User: The target is the carbon-phosphorus lyase subunit PhnH from Pantoea.

Target sequence: MTLLASFHYSVADAQQASRRVHKAMSEPGVIVSLPLMPGQRELSSAASALLLTREEGADTLWLDPQIDSAALRSTLHFCTGMPLVSACNASLALSHARANPDPATLMARQAAAGHNRTLIIELPGLNGGLTLRLSGDGLRETRAVAPQLPPAVLAYLREHPHPGRQRSDLIFTCGETLMALPHTVRVAVC

Starting minibinder: SSAEETVRRLERKISEVGVAEKYYDKYPELYARLVKDVLAVPDITDEELLTFANAFASKVEAAEQ

The two are predicted to dock like this:
């Protein structure tokens, strides 16, 4: 396989990625493209870039066993410096659609003080799934999106349609693109 | 040794991504972390080594700014 691994992520690319992640969090359901970064076998370019946008020392990471490998663990440790911890202790969880992650189980309770818990899920696509209608504080009108969600995430959103409390921030990645469903958005599964 | 061969492969990949050897000495803690994390991967592939080399290049660029 011929890779784009000769690319490296410049300071400017990291800054742009950070701005685009912020846009996605501020405008739930909007799909943003992040500057291209060579992906790992289990991570897309967007998932890798997203982890690099996090402030050093701010997060602990749980890595789903379905995508866990010595290479991925070492790469993430070198690139981000994030401690790898159990799901109940993590501020970030990184998973993949094939693992069918359940946000209620993985990110159920209290995050570290002052931080929302975030589940990052690599999806087969950010379009072509069941329609979700988004509404709430970040939106003046409803927005329709259709990420290809695994069943446990879909069930979770059906059970927790209203913003607030203990609902996790969800970030979906595919290729170089990213979409966020923050805990502040209302979600109606159609 | 296997570790010496892996480090030679890594350094070749670092050169391929455009990072000069002088940066190993300029950022010795970063380079030491790189080698330690690379050696923690059993049977590391050339593709994986290139990923580490690109990550090192990015960190060197950030440190130079």
């Amino acid at each position: 396989m011929t890779l784009l691994a000769s690319f490296h992520y410049s300071v400017a690319d990291a800054q742009q990625a950070s701005r685009r992640v912020h846009k996605a969090m501020s405008e739930p359901g909007v799909i943003v493209s992040l500057p291209l970064m060579p992906g790992q076998r289990e991570l897309s370019s967007a998932a890798s870039a997203l982890l690099l946008t996090r402030e050093e020392g701010a997060d602990t990471l749980w890595l789903d066993p379905q995508i866990d490998s010595a290479a991925l663990r070492s790469t993430l440790h070198f690139c981000t410096g994030m401690p790898l911890v159990s799901a109940c202790n993590a501020s970030l969880a990184l998973s993949h659609a094939r693992a069918n992650p359940d946000p209620a189980t993985l990110m159920a309770r209290q995050a570290a003080a002052g931080h929302n818990r975030t589940l990052i899920i690599e999806l087969p696509g950010l379009n072509g799934g069941l329609t979700l209608r988004l509404s709430g504080d970040g939106l003046r009108e409803t927005r329709a999106v259709a990420p290809q969600l695994p069943p446990a995430v879909l069930a979770y959103l059906r059970e927790h349609p209203h913003p607030g409390r203990q609902r996790s921030d969800l970030i979906f990645t595919c290729g170089e693109t990213l979409m966020a469903l923050p805990h502040t958005v209302r979600v109606a599964v159609c | 040794s296997s570790a010496e061969e892996t480090v030679r492969r890594l350094e070749r990949k670092i050169s391929e991504v455009g990072v000069a050897e002088k940066y190993y000495d300029k950022y010795p803690e970063l380079y030491a972390r790189l080698v330690k994390d690379v050696l923690a991967v059993p049977d590391i592939t050339d593709e994986e080594l290139l990923t580490f080399a690109n990550a090192f290049a990015s960190k060197v660029e950030a440190a130079e700014q």

Model: All structures and outcomes here are computed predictions, with no binding measurements behind them.

User: Is the binder variant with R33A, E48A and N54A predicted to strengthen or weaken binding?

Model: It is predicted to weaken it. Three polar side chains in helices 3 and 4 shrink to methyl groups. Neither this variant nor the starting design is placed reliably on the target, so contacts cannot explain the drop. The start remains the incumbent, the best design so far.

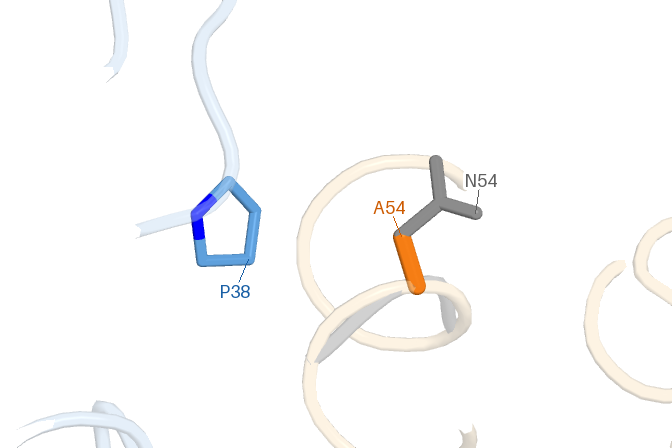
N54A with target P38, the old binder overlaid on the new pose, shows the old side chain in gray, the new in orange and the target in blue. Each close-up shows one of several predicted models, with close polar atoms joined by dashes; the description keeps to bonds found in a majority of the models.

User: I'm deciding whether to order L34Y with K59F. Should it bind better or worse than the incumbent?

Model: Worse; predicted binding drops. Aromatic rings replace a leucine in helix 3 and a lysine in helix 4, but the binder still finds no clear position on the target. Neither mutation is kept.

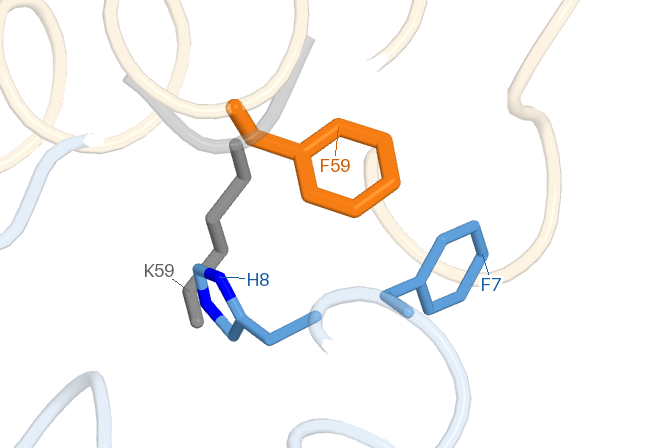
K59F is shown with target F7 and H8, the old binder overlaid on the new pose.

User: Does K59S alone help or hurt?

Model: It hurts predicted binding and is dropped. Serine removes the lysine's reach and positive charge. Both variants lacking this lysine lose, which may mean it is useful, but the docking is too uncertain to show why.

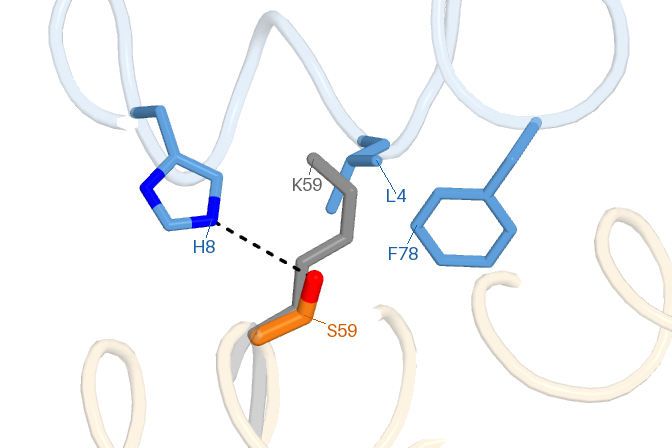
K59S is shown with target L4, H8 and F78, the old binder overlaid on the new pose.

User: Is F52L predicted to strengthen or weaken binding?

Model: It is predicted to weaken it. Leucine keeps this helix 4 position hydrophobic but gives up the ring. With no trustworthy complex before or after, the cause is unclear, and the start stays the incumbent.

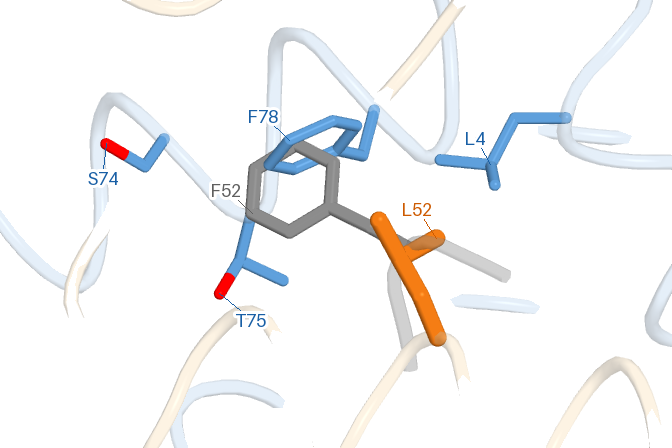
F52L is shown with target L4, S74, T75 and F78.

User: Would E48N be a better or worse one to order?

Model: Better; predicted binding improves, and this becomes the incumbent. With a shorter, neutral amide replacing glutamate in helix 4, the binder now takes a defined position on the target. Its N48 only grazes target A71, however, which hardly explains the gain.

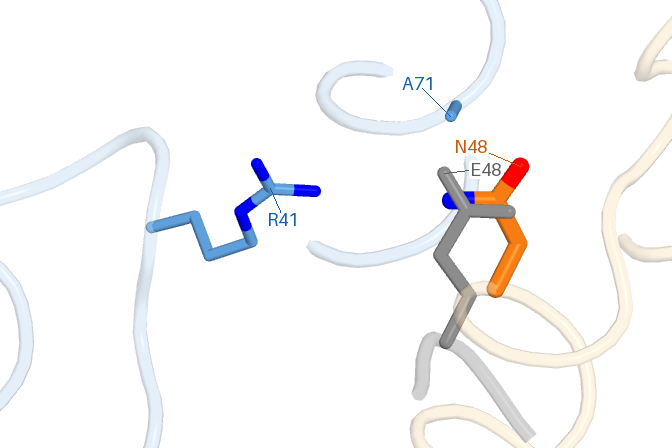
E48N is shown with target R41 and A71.

User: Does adding D37F help or hurt?

Model: It hurts badly in the prediction. In the incumbent, D37 on helix 3 hydrogen-bonds to target H77 and the backbone of target S74, and rests against target H77 and F78. A phenyl ring cannot form such hydrogen bonds and needs more room, which probably explains why the docking becomes uncertain. The binder keeps D37.

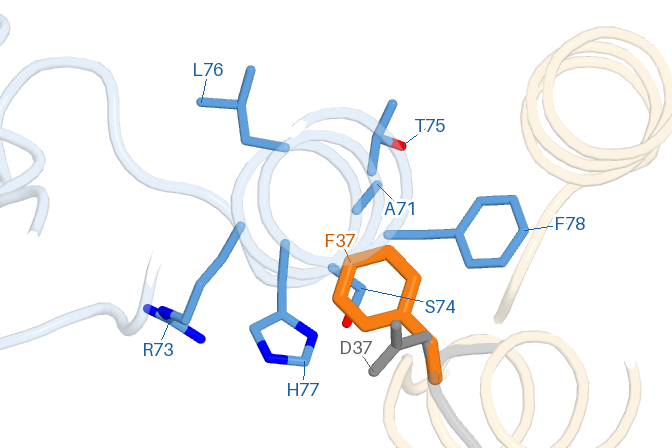
D37F is overlaid on the earlier pose, with target residues including S74, H77 and F78.

User: Are D37V, E47W and F56L together predicted to strengthen or weaken binding?

Model: They are predicted to weaken it greatly, and all are discarded. Valine lacks the hydrogen-bonding group of binder D37. In helix 4, tryptophan cannot keep E47's salt bridge to target R41, and leucine replaces the F56 ring that lies against target F78. No reliable complex remains, and any of the three could be responsible.

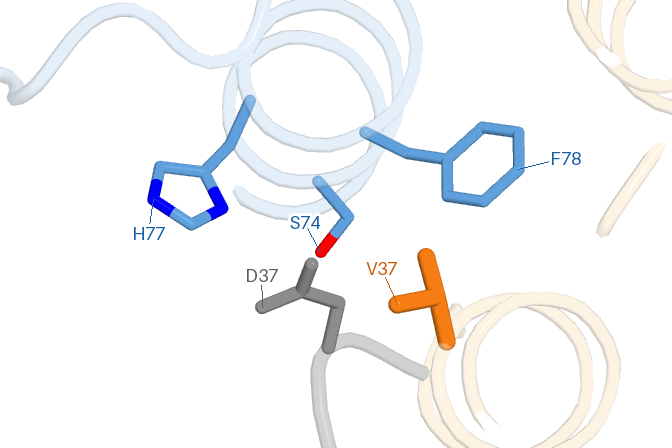
D37V is shown with target S74, H77 and F78.

User: I'm considering ordering L50M. Should it bind better or worse than the incumbent?

Model: Worse; modelled binding drops, so the leucine stays. Binder L50, in helix 4, has no consistent contact with the target, yet the more flexible methionine leaves the binder's placement in doubt. The contacts do not explain this result.

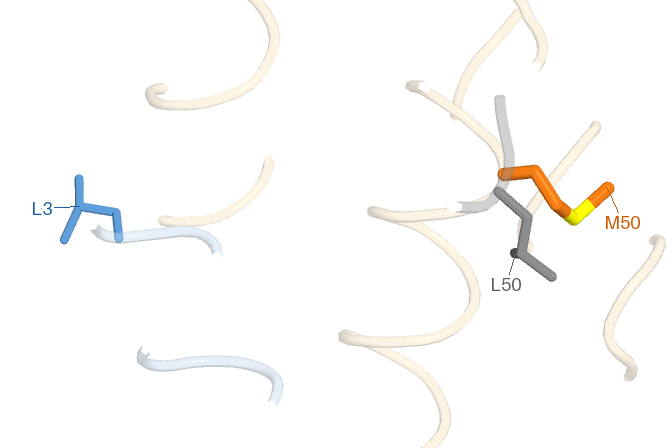
L50M is shown with target L3.

User: Does L30I with V41I help or hurt?

Model: It hurts predicted binding severely. Binder L30 in helix 3 touches target F78, while V41 in a binder loop sits against target A70 and A71. With both isoleucines, the binder has no dependable position. Branching near the backbone may suit the helix poorly, or the extra carbon may crowd the loop contact, but the two effects cannot be separated. The incumbent stands.

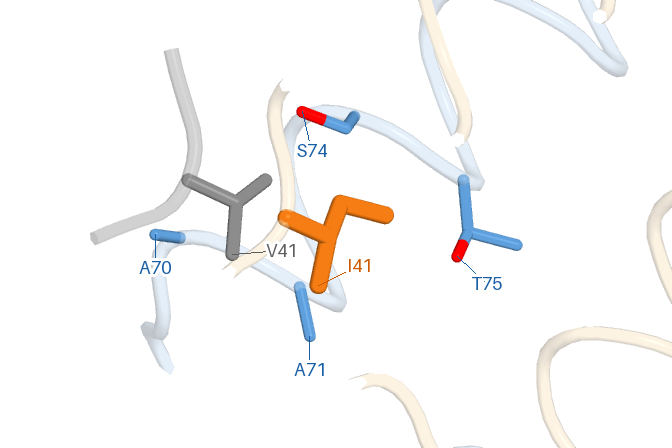
V41I is shown with target A70, A71, S74 and T75.

User: With E48N now in place, is F52L predicted to strengthen or weaken binding?

Model: It is again predicted to weaken it. The incumbent's F52 lies across target S74, T75 and F78, whereas the leucine variant has no clear docking. The broader aromatic face probably covers this target helix better, and it is retained.

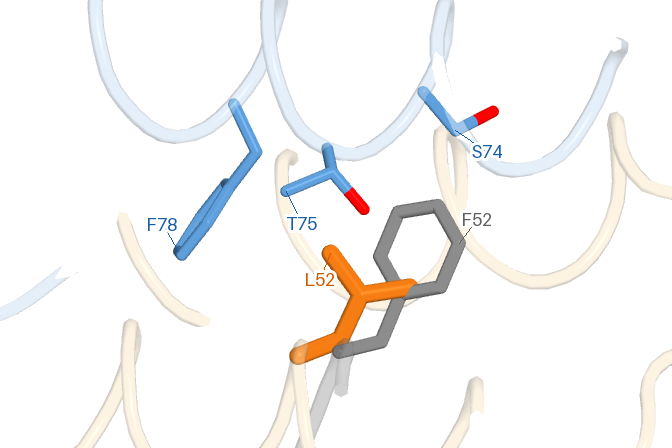
F52L is shown with target S74, T75 and F78.

User: If I order L34Y by itself, should I expect better or worse binding?

Model: Far worse, by the prediction. Binder L34 in helix 3 is another of the side chains gathered around target F78, and with tyrosine the complex becomes uncertain. A larger ring tipped with a hydroxyl may not fit that hydrophobic cluster. The leucine stays.

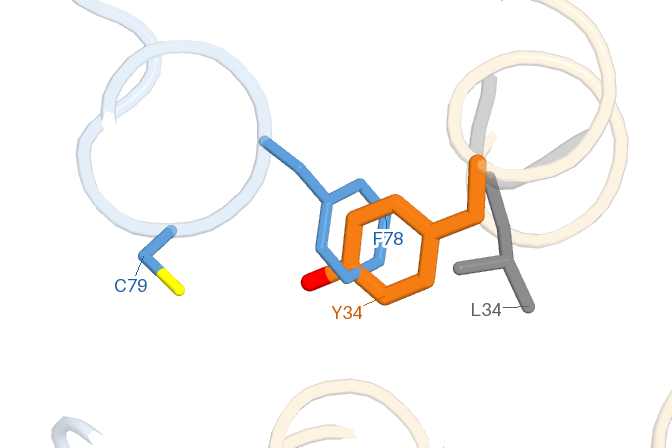
L34Y is overlaid on the earlier pose, with target F78 and C79.

User: Does A62R help or hurt?

Model: It helps predicted binding and joins E48N in the incumbent. The alanine, late in helix 4, makes no lasting target contact, while arginine just reaches target V11. Elsewhere, binder E47 gains contact with target G39, and binder T51 and E61 hydrogen-bond to the backbones of target Q40 and V11, respectively. The benefit may come from this closer seating of the helix more than from the arginine's own contact.

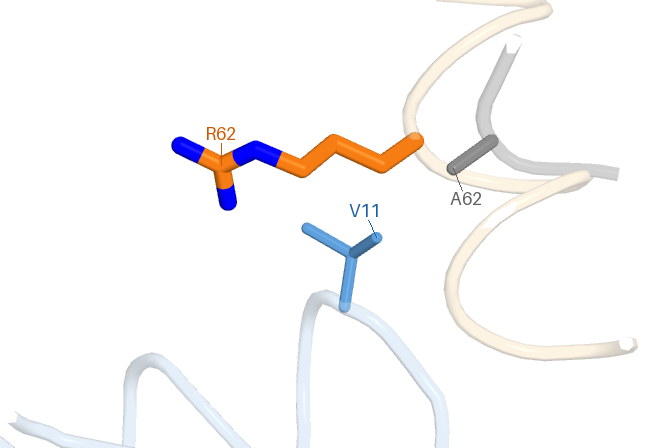
A62R is shown with target V11.

User: Is N48D predicted to strengthen or weaken binding?

Model: It is predicted to strengthen it, and it is carried forward. Binder N48 only brushes target E42 and A71, but the similarly sized aspartate forms a salt bridge with target R41. The binder also shifts: its T51 meets target T75 and loses a hydrogen bond to the backbone of target G39, and its E47 stops packing against target G39 and R41. The charge pair plausibly drives the gain. Since the original glutamate is acidic too, side-chain length or the accompanying A62R may also matter.

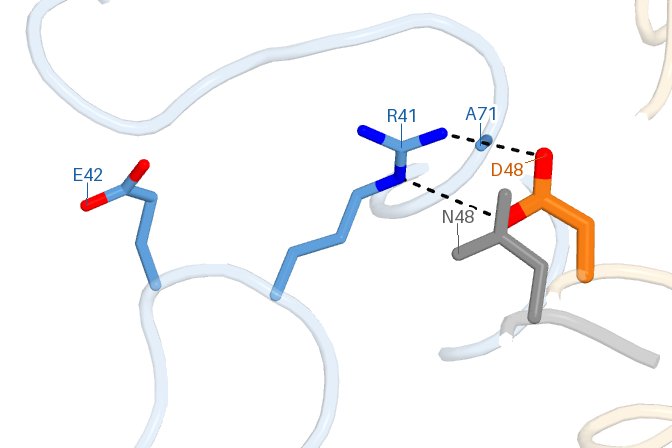
N48D is shown with target R41, E42 and A71.

User: I'm weighing an order for D48N, A55F and S58A together. Better or worse than the incumbent?

Model: Better; computed binding improves, and all three helix 4 mutations enter the incumbent. Binder A55 touches only target F78, whereas F55 reaches target M37, S48, L52, T75, F78 and C79. S58A trades a hydrogen bond to the backbone of target Y9 for packing against that residue. D48N gives up the salt bridge for glancing contact with target Q40 and A71. Binder N54 also meets target P38, while binder T51 leaves target T75. Filling a largely hydrophobic patch with the new ring is a plausible explanation, but no variant tests A55F alone.

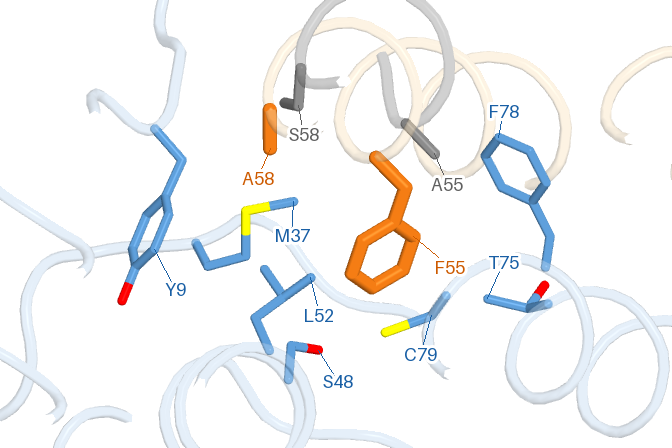
A55F and S58A are shown with target Y9, M37, S48, L52, T75, F78 and C79.

User: Does K13F with N54A help or hurt?

Model: It helps predicted binding, and both are kept. Binder K13 in helix 1 has no stable target contact, while phenylalanine gives target L4 a hydrophobic partner. In helix 4, alanine preserves the asparagine's contact with target P38. Binder E16 also reaches target L4, and binder L50 meets target F7 and P38. The ring may engage the target's N-terminal region, and the smaller alanine may allow a closer approach, but neither can take sole credit.

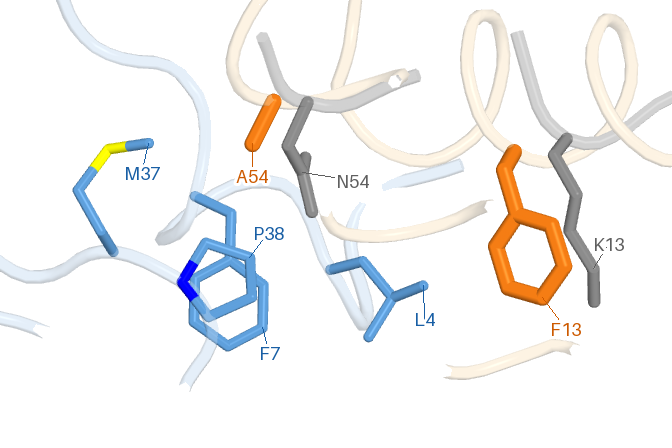
N54A and K13F are shown with target L4, F7, M37 and P38.

User: Which design is best overall?

Model: The incumbent carrying K13F, E48N, N54A, A55F, S58A and A62R. It is predicted to bind far better than the start, with a confidently modelled interface.

Final sequence: SSAEETVRRLERFISEVGVAEKYYDKYPELYARLVKDVLAVPDITDENLLTFAAFFAAKVERAEQ

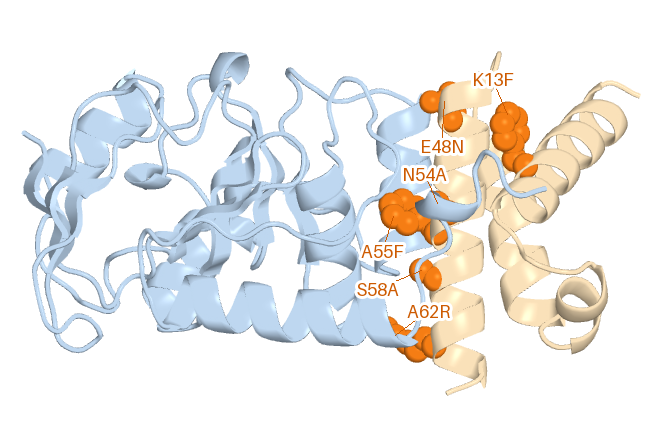
The whole final complex shows the target in pale blue, the binder in pale orange and the side chains that differ from the start as orange spheres.

User: What does this target want from a binder?

Model: The predictions favor a hydrophobic cluster around target F78, built from binder L30, L34, F52, F55 and F56. Single mutations support leucine over tyrosine at 34 and phenylalanine over leucine at 52. The large ring at 55, reaching toward target M37 and L52, is supported only in combination.

Around that cluster, they favor polar partners. Binder D37 hydrogen-bonds to target S74, H77 and F78, and binder R33 and K59 form salt bridges with target E56. Binder position 48 appears to suit a short polar side chain, either aspartate pairing with target R41 or asparagine, which hydrogen-bonds to target Q40 in the final design.

They also favor covering the target's N-terminal region, with hydrophobic binder F13 and L50 on target L4 and binder E61 hydrogen-bonding to target H8 and V11. Small alanines at binder 54 and 58 fit against target P38 and Y9, though these, like F13, are never tested singly. Binder R62 ends up hydrogen-bonding to the backbone of target L52.

The predictions argue against a hydrophobic replacement for binder D37, a bulky tyrosine at 34 and losing the ring at 52. They also disfavor L50M and the L30I and V41I pair, so even conservative swaps should not be assumed harmless.